Researcher: A methionine sits amid this site, on a helix beside a loop bearing a lysine and a serine. The target is an ArnR1-like winged helix-turn-helix domain-containing protein from a marine sediment metagenome, and the binder is a nanobody, numbered sequentially.

Target: MLTETERAVLEEIGTKSPQTLAQLKRNLDPNPMVGTETILGGLKRLRSVLEELVAKGLLSSQQDSGAPTKYSITAKGMRELNS

Starting nanobody: QVQLQESGGGLVQAGGSLRLSCAASGSIDSSHVMGWYRQAPGKQREFVAISQRDGTDYAGSVKGRFTISRDNAKNTVYLQMNSLEPEDTAVYYCNVFVDRKAYWGQGTQVTVSA

Predicted structure:
Amino acid sequence: MLTETERAVLEEIGTKSPQTLAQLKRNLDPNPMVGTETILGGLKRLRSVLEELVAKGLLSSQQDSGAPTKYSITAKGMRELNS
Amino acid sequence: QVQLQESGGGLVQAGGSLRLSCAASGSIDSSHVMGWYRQAPGKQREFVAISQRDGTDYAGSVKGRFTISRDNAKNTVYLQMNSLEPEDTAVYYCNVFVDRKAYWGQGTQVTVSA
């Protein structure tokens, strides 16, 4: 069972993949100066959601040396979105 | 608005090959995830393959036999299906998410005879 926030993040990466944390924050909160408290309150919350989605196998993560972590949709993640 | 048009389906004997195409129109670029699903009569639609900017993934039942590829200049995704089996018989659908909403093509029938 996915929370509302987990589903929103999964849907965004299912739209465009892979994404970094910074890209996701911009895409989920198109007005960063006014941002919404329910989904995009802070990088700590978003990072926690991403880690949970990776733990569930719905996303994968990869970090090349010197680069931000990239999060990719998995086959399981796409099945969850389209189920 | 997004429109997806599949083509390339048909009748083929077991062991044969087909190449499916899906042309996408609308606001789609190389960062969007595109994929293939299939639905056999009386069964739920099932995942076949996805293509994203840094890779591909497949259902276990088609891995090694099917290959997804993409021409980003044409916004077109392909599914090369080799070593086809009767169990691959289904309507094949192209899928993309845009603005967090799923879009589907009309489907193309693939029939594999023994």
């Amino acid at each position: 069972m996915l929370t509302e926030t987990e589903r929103a993040v999964l849907e965004e990466i299912g739209t465009k993949s892979p994404q970094t944390l910074a890209q996701l924050k911009r895409n989920l909160d198109p007005n960063p100066m006014v941002g919404t408290e329910t989904i995009l309150g802070g990088l700590k919350r978003l990072r926690s959601v991403l880690e949970e989605l990776v733990a569930k196998g719905l996303l994968s993560s990869q970090q090349d040396s010197g680069a931000p972590t990239k999060y990719s949709i998995t086959a399981k993640g796409m099945r969850e979105l389209n189920s | 608005q997004v429109q997806l048009q599949e083509s390339g389906g048909g009748l083929v004997q077991a062991g044969g090959s087909l190449r499916l195409s899906c042309a996408a129109s609308g606001s789609i670029d190389s960062s969007h995830v595109m994929g293939w699903y299939r639905q056999a009569p009386g069964k739920q639609r099932e995942f076949v393959a996805i293509s994203q900017r840094d890779g591909t993934d497949y259902a276990g039942s088609v891995k090694g036999r099917f290959t997804i590829s993409r021409d980003n200049a044409k916004n077109t995704v392909y599914l090369q299906m080799n070593s086809l089996e009767p169990e691959d018989t289904a309507v094949y659908y192209c899928n993309v998410f845009v603005d967090r909403k799923a879009y589907w093509g009309q489907g193309t029938q693939v029939t594999v005879s023994a």

Modeller: Every structure and binding outcome here is predicted, not measured. Each round is compared with the parent sequence, the best design so far.

Researcher: What does S31->D/F97->Y do to the nanobody?

Modeller: Predicted binding is stronger. In CDR3, Y97 keeps the phenylalanine's packing on target G14, T15, M78, L81 and N82, adding hydrogen bonds to N82 and the L81 backbone. In CDR1, D31 keeps the serine's contacts, while nearby D29 gains a salt bridge to target K16. Binder V33 and Y37 lose contact with M78. Either swap could explain the gain, and both enter the parent sequence.

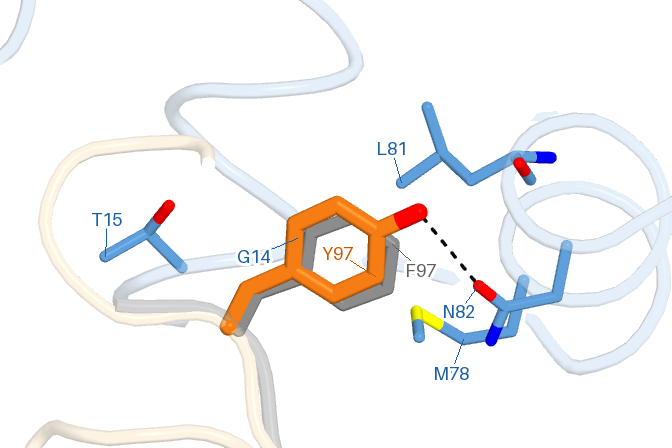
F97->Y beside target G14, T15, M78, L81 and N82, with the old side chain gray, the new one orange and target residues blue. Here and below, any dashes link polar atoms that lie close in one sampled model; the description keeps to bonds found in a majority of the models.

Researcher: And V33->Y/R53->K?

Modeller: That is predicted to be severely damaging, and no reliable binding arrangement emerges. In the parent sequence, V33 of CDR1 nestles against target G14, K16, S17 and I73, while R53 of CDR2 bonds backbone to backbone with S17. Tyrosine may be too bulky for the valine's niche, though the lysine could contribute.

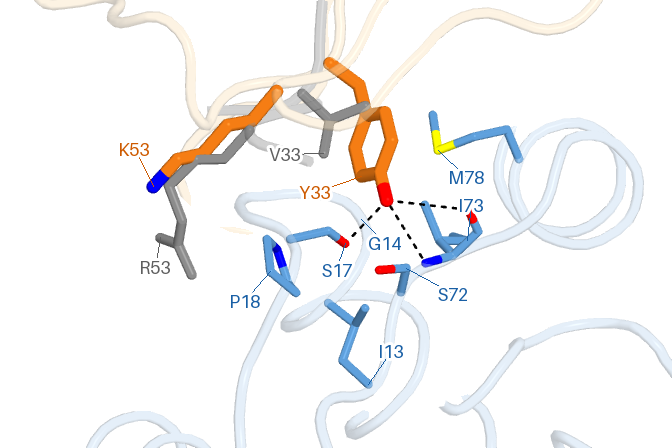
V33->Y/R53->K near target G14, S17, P18 and I73.

Researcher: How does Y97->F/R100->Y fare?

Modeller: Predicted binding is much weaker. F97 loses the tyrosine's hydrogen bonds and its packing on target M78 and N82. Y100, also in CDR3, hydrogen-bonds to target E12, but the arginine's salt bridge there and its backbone bond to T15 are gone. Losing a positive charge beside glutamates plausibly adds to the cost.

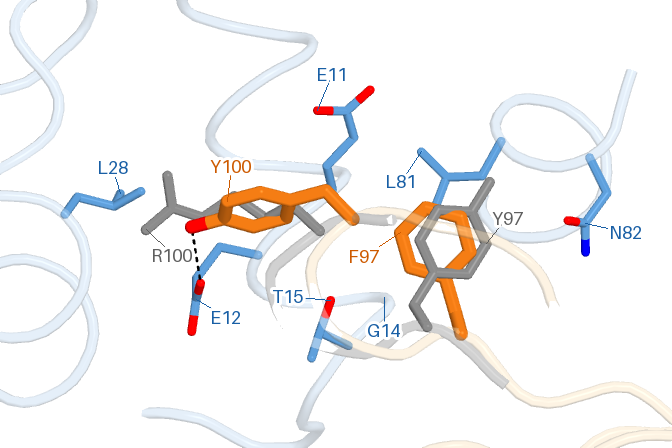
Y97->F/R100->Y near target E11, E12, T15 and N82.

Researcher: What about V98->Q/A102->P?

Modeller: The pair is expected to enhance affinity, and both swaps join the parent sequence. Before and after, these CDR3 positions only graze target T15 and N82, respectively, so the contacts don't explain it. Proline might steady the loop, but that is conjecture.

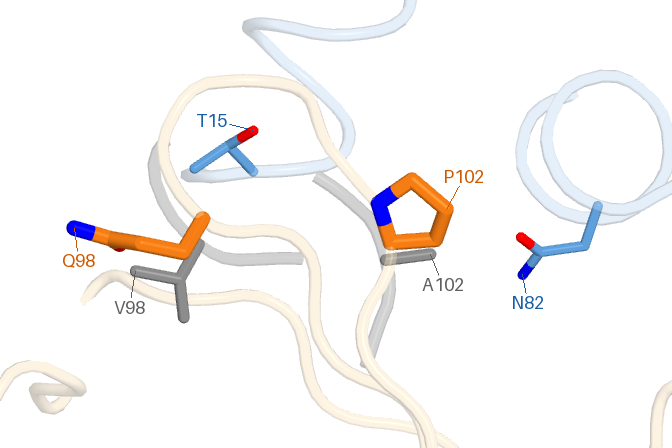
V98->Q/A102->P near target T15 and N82.

Researcher: What follows from D31->P/N95->R?

Modeller: It is predicted to be very harmful, leaving no dependable model of the complex. D31 bonds through its backbone to target S17, and proline could distort that stretch. N95, in CDR3, hydrogen-bonds to target N82, where a long arginine may not fit.

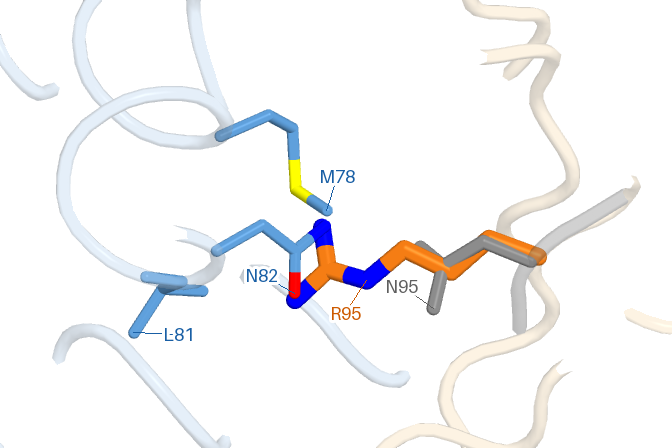
N95->R, laid onto the earlier design's pose, near target M78, L81 and N82.

Researcher: And V33->L/N95->R?

Modeller: Again, predicted binding is far weaker, with no convincing placement of the nanobody. Leucine could crowd the valine's space by target G14 and I73, but the recurring arginine might be enough to explain the loss.

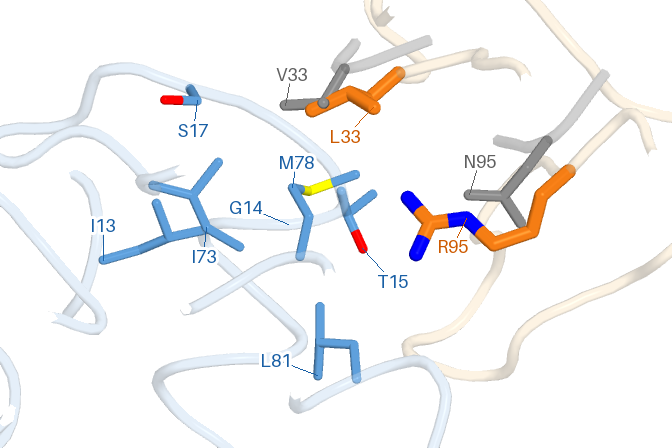
V33->L/N95->R near target G14, I73, M78 and L81.

Researcher: How about D29->E/Y97->L?

Modeller: Those swaps are expected to reduce affinity. E29 preserves the salt bridge to target K16, whereas L97 holds only G14 and T15, giving up M78, L81 and N82. That suggests leucine cannot span the site as the ring does.

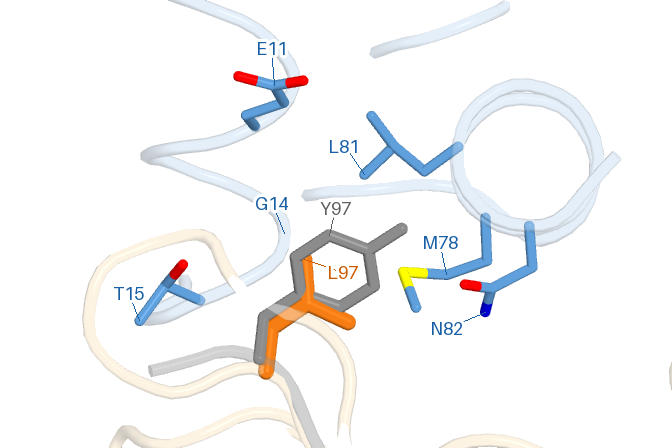
Y97->L near target G14, T15, M78, L81 and N82.

Researcher: In CDR2, what does Q52->I/D54->F do?

Modeller: It is predicted to be damaging. I52 still rests on target S17 but cannot make the glutamine's hydrogen bonds to S17 and the I73 backbone. F54 loses the aspartate's contact with target P18 and finds no lasting replacement. The added hydrophobic surface seems to buy nothing here.

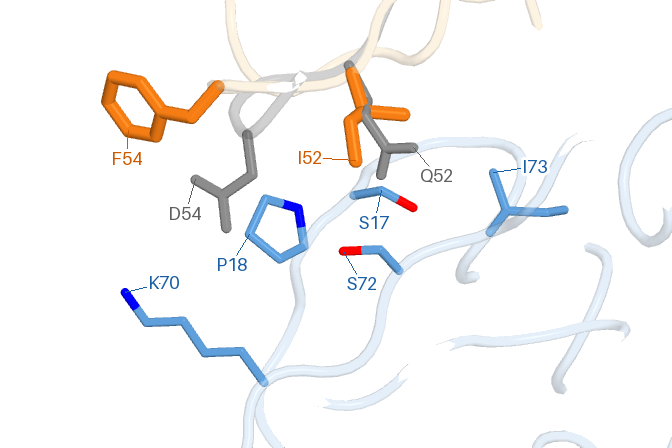
Q52->I/D54->F near target S17, P18 and I73.

Researcher: What happens with D31->Q/V33->Y?

Modeller: Predicted binding is far weaker. Q31 loses its hold on target K16 and S17, and Y33 trades the valine's contacts for packing on M78. Binder D29 and H32 also let go of K16, and Q52 loses its hydrogen bond to S17. The larger side chains may pry CDR1 off the target loop.

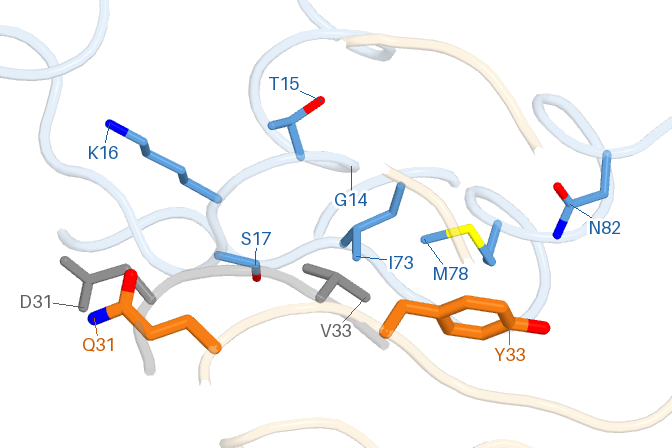
D31->Q/V33->Y near target T15, K16, S17 and M78.

Researcher: And H32->V/Y97->H?

Modeller: This pair is predicted to be harmful. V32, in CDR1, still lies against target K16. H97 keeps a hydrogen bond to N82 but loses the one to the L81 backbone, along with packing on G14 and N82. The shorter ring is the likelier cause.

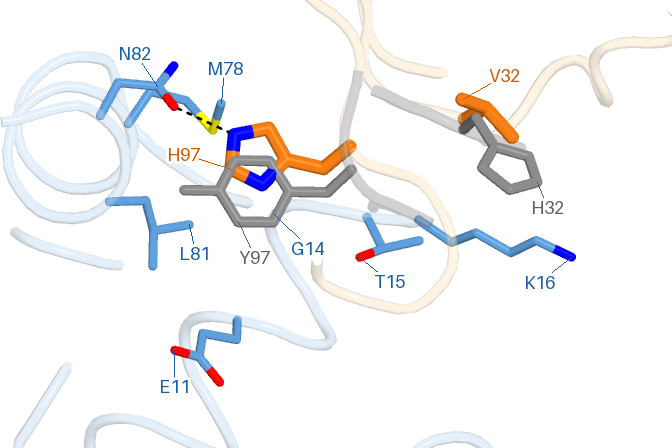
H32->V/Y97->H near target G14, K16, L81 and N82.

Researcher: What comes of R100->K/P102->L?

Modeller: A sharp reduction in affinity is expected. R100 lies across target E11, E12 and L28, with a salt bridge to E12, whereas K100 merely brushes E11. L102 settles against target N82, while framework Y37 loses its hold on that residue. Charge alone seems insufficient at 100, though the leucine may share the blame.

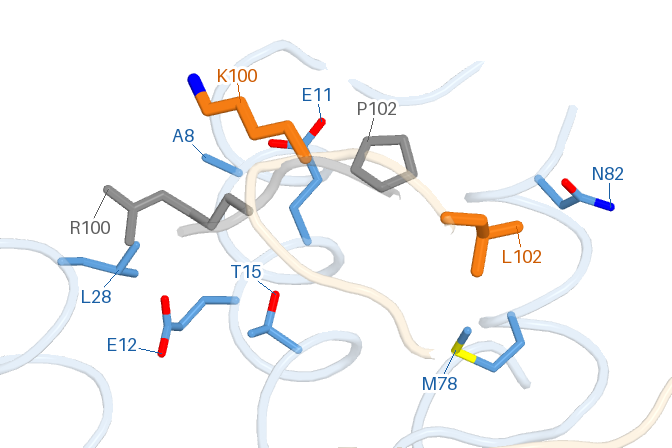
R100->K/P102->L near target E11, E12, L28 and N82.

Researcher: How does V33->H/A59->W do?

Modeller: Predicted binding is much weaker, and no trustworthy complex forms. Histidine puts a polar ring in the valine's niche, while tryptophan enlarges a CDR2 residue that only skims target R79. Either could clash.

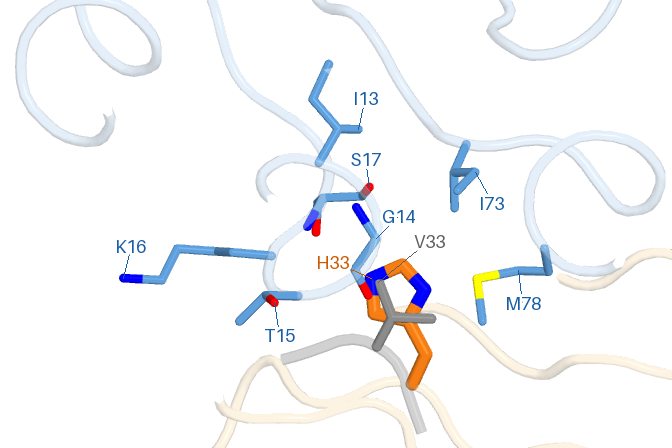
V33->H near target G14, T15, K16, S17 and I73.

Researcher: And N95->W/Y97->T?

Modeller: Together they are predicted to be highly damaging. W95 exchanges the hydrogen bond to target N82 for packing on M78, and T97 reaches only T15. Framework W104 loses N82 too, so the grip on that helix appears to loosen.

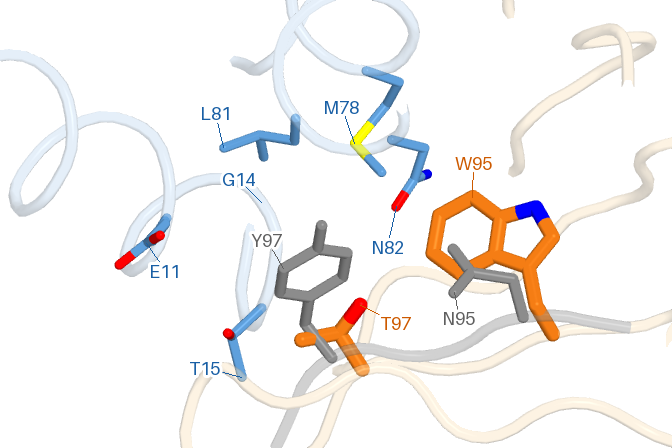
N95->W/Y97->T near target T15, M78, L81 and N82.

Researcher: What about Q52->H/Y97->W?

Modeller: That is predicted to be tolerated, with no clear gain, so the parent sequence stays. H52 loses the glutamine's hydrogen bonds but lies against target S17 and S72. W97 gives up G14, M78 and the L81 backbone bond, yet reaches E11 and still bonds to N82. Binder R100 shifts its salt bridge from E12 to E11. Gains and losses may offset each other.

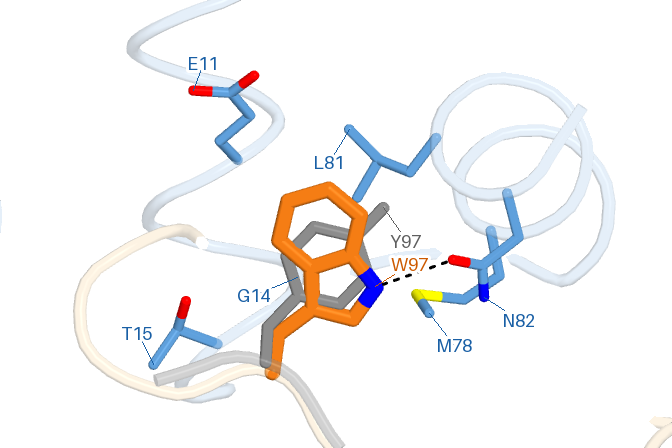
Y97->W near target E11, T15, L81 and N82.

Researcher: What does D57->G/N95->R do?

Modeller: It is expected to reduce affinity greatly. G57, in CDR2, loses the aspartate's packing on target A75. R95 bonds to the L81 backbone instead of N82, and binder Y37 also loses its N82 hydrogen bond. Arginine at 95 accompanies a large predicted loss with every partner swap, which implicates it without isolating it.

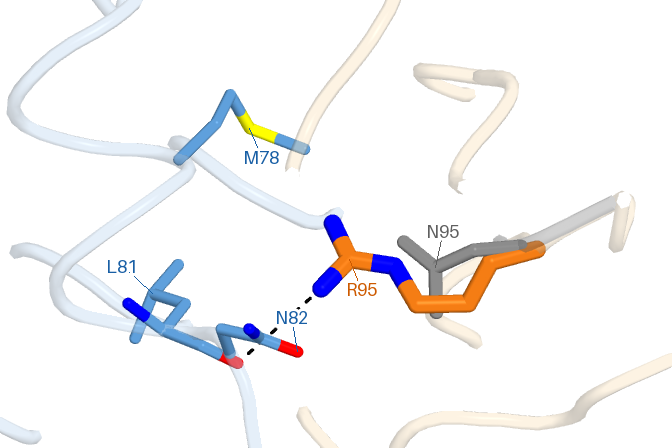
N95->R near target M78, L81 and N82.

Researcher: And I50->L/Q98->E?

Modeller: These are predicted to be harmless but no better, and neither is kept. L50, in CDR2, rests on target M78 as the similarly sized isoleucine does, and E98 remains at the fringe of T15.

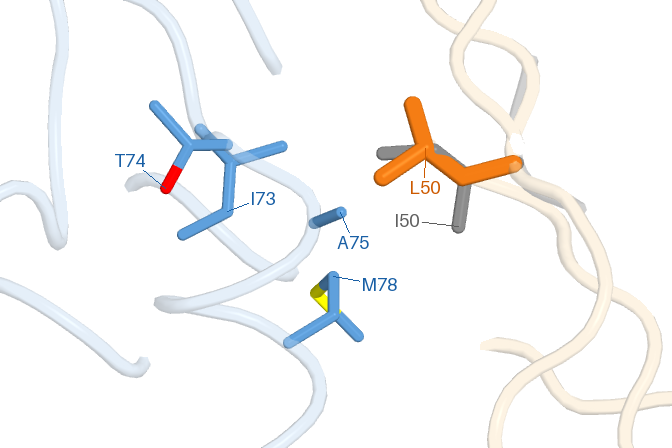
I50->L near target I73, A75 and M78.

Researcher: Which design comes out best overall?

Modeller: The one carrying S31->D/F97->Y/V98->Q/A102->P. Its predicted binding is far stronger than the starting nanobody's, and its interface is modelled with confidence.

Final nanobody: QVQLQESGGGLVQAGGSLRLSCAASGSIDSDHVMGWYRQAPGKQREFVAISQRDGTDYAGSVKGRFTISRDNAKNTVYLQMNSLEPEDTAVYYCNVYQDRKPYWGQGTQVTVSA

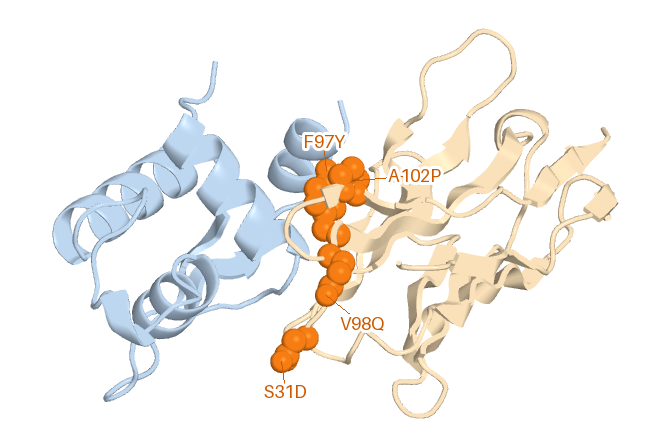
The whole final complex, with the target pale blue, the binder pale orange and side chains that differ from the start as orange spheres.

Researcher: So what does this target want from a binder?

Modeller: The predictions favor a large aromatic able to hydrogen-bond at binder position 97, tyrosine or perhaps tryptophan, spanning target T15 to N82. They favor a compact asparagine at 95, joining framework Y37 and W104 around N82, and arginine at 100 facing the target's glutamates. Along the target's T15 to P18 stretch, they favor backbone pairing, a small valine at 33, acidic residues near K16 and a polar side chain at 52. Target M78 suits isoleucine or leucine at 50. The kept Q98 and P102 help the prediction as a pair, for unclear reasons.

Since swaps always come in pairs, individual blame is inferred, but the predictions argue against enlarging 33 or 95, shrinking 97, replacing R100, or making 52 and 54 hydrophobic together.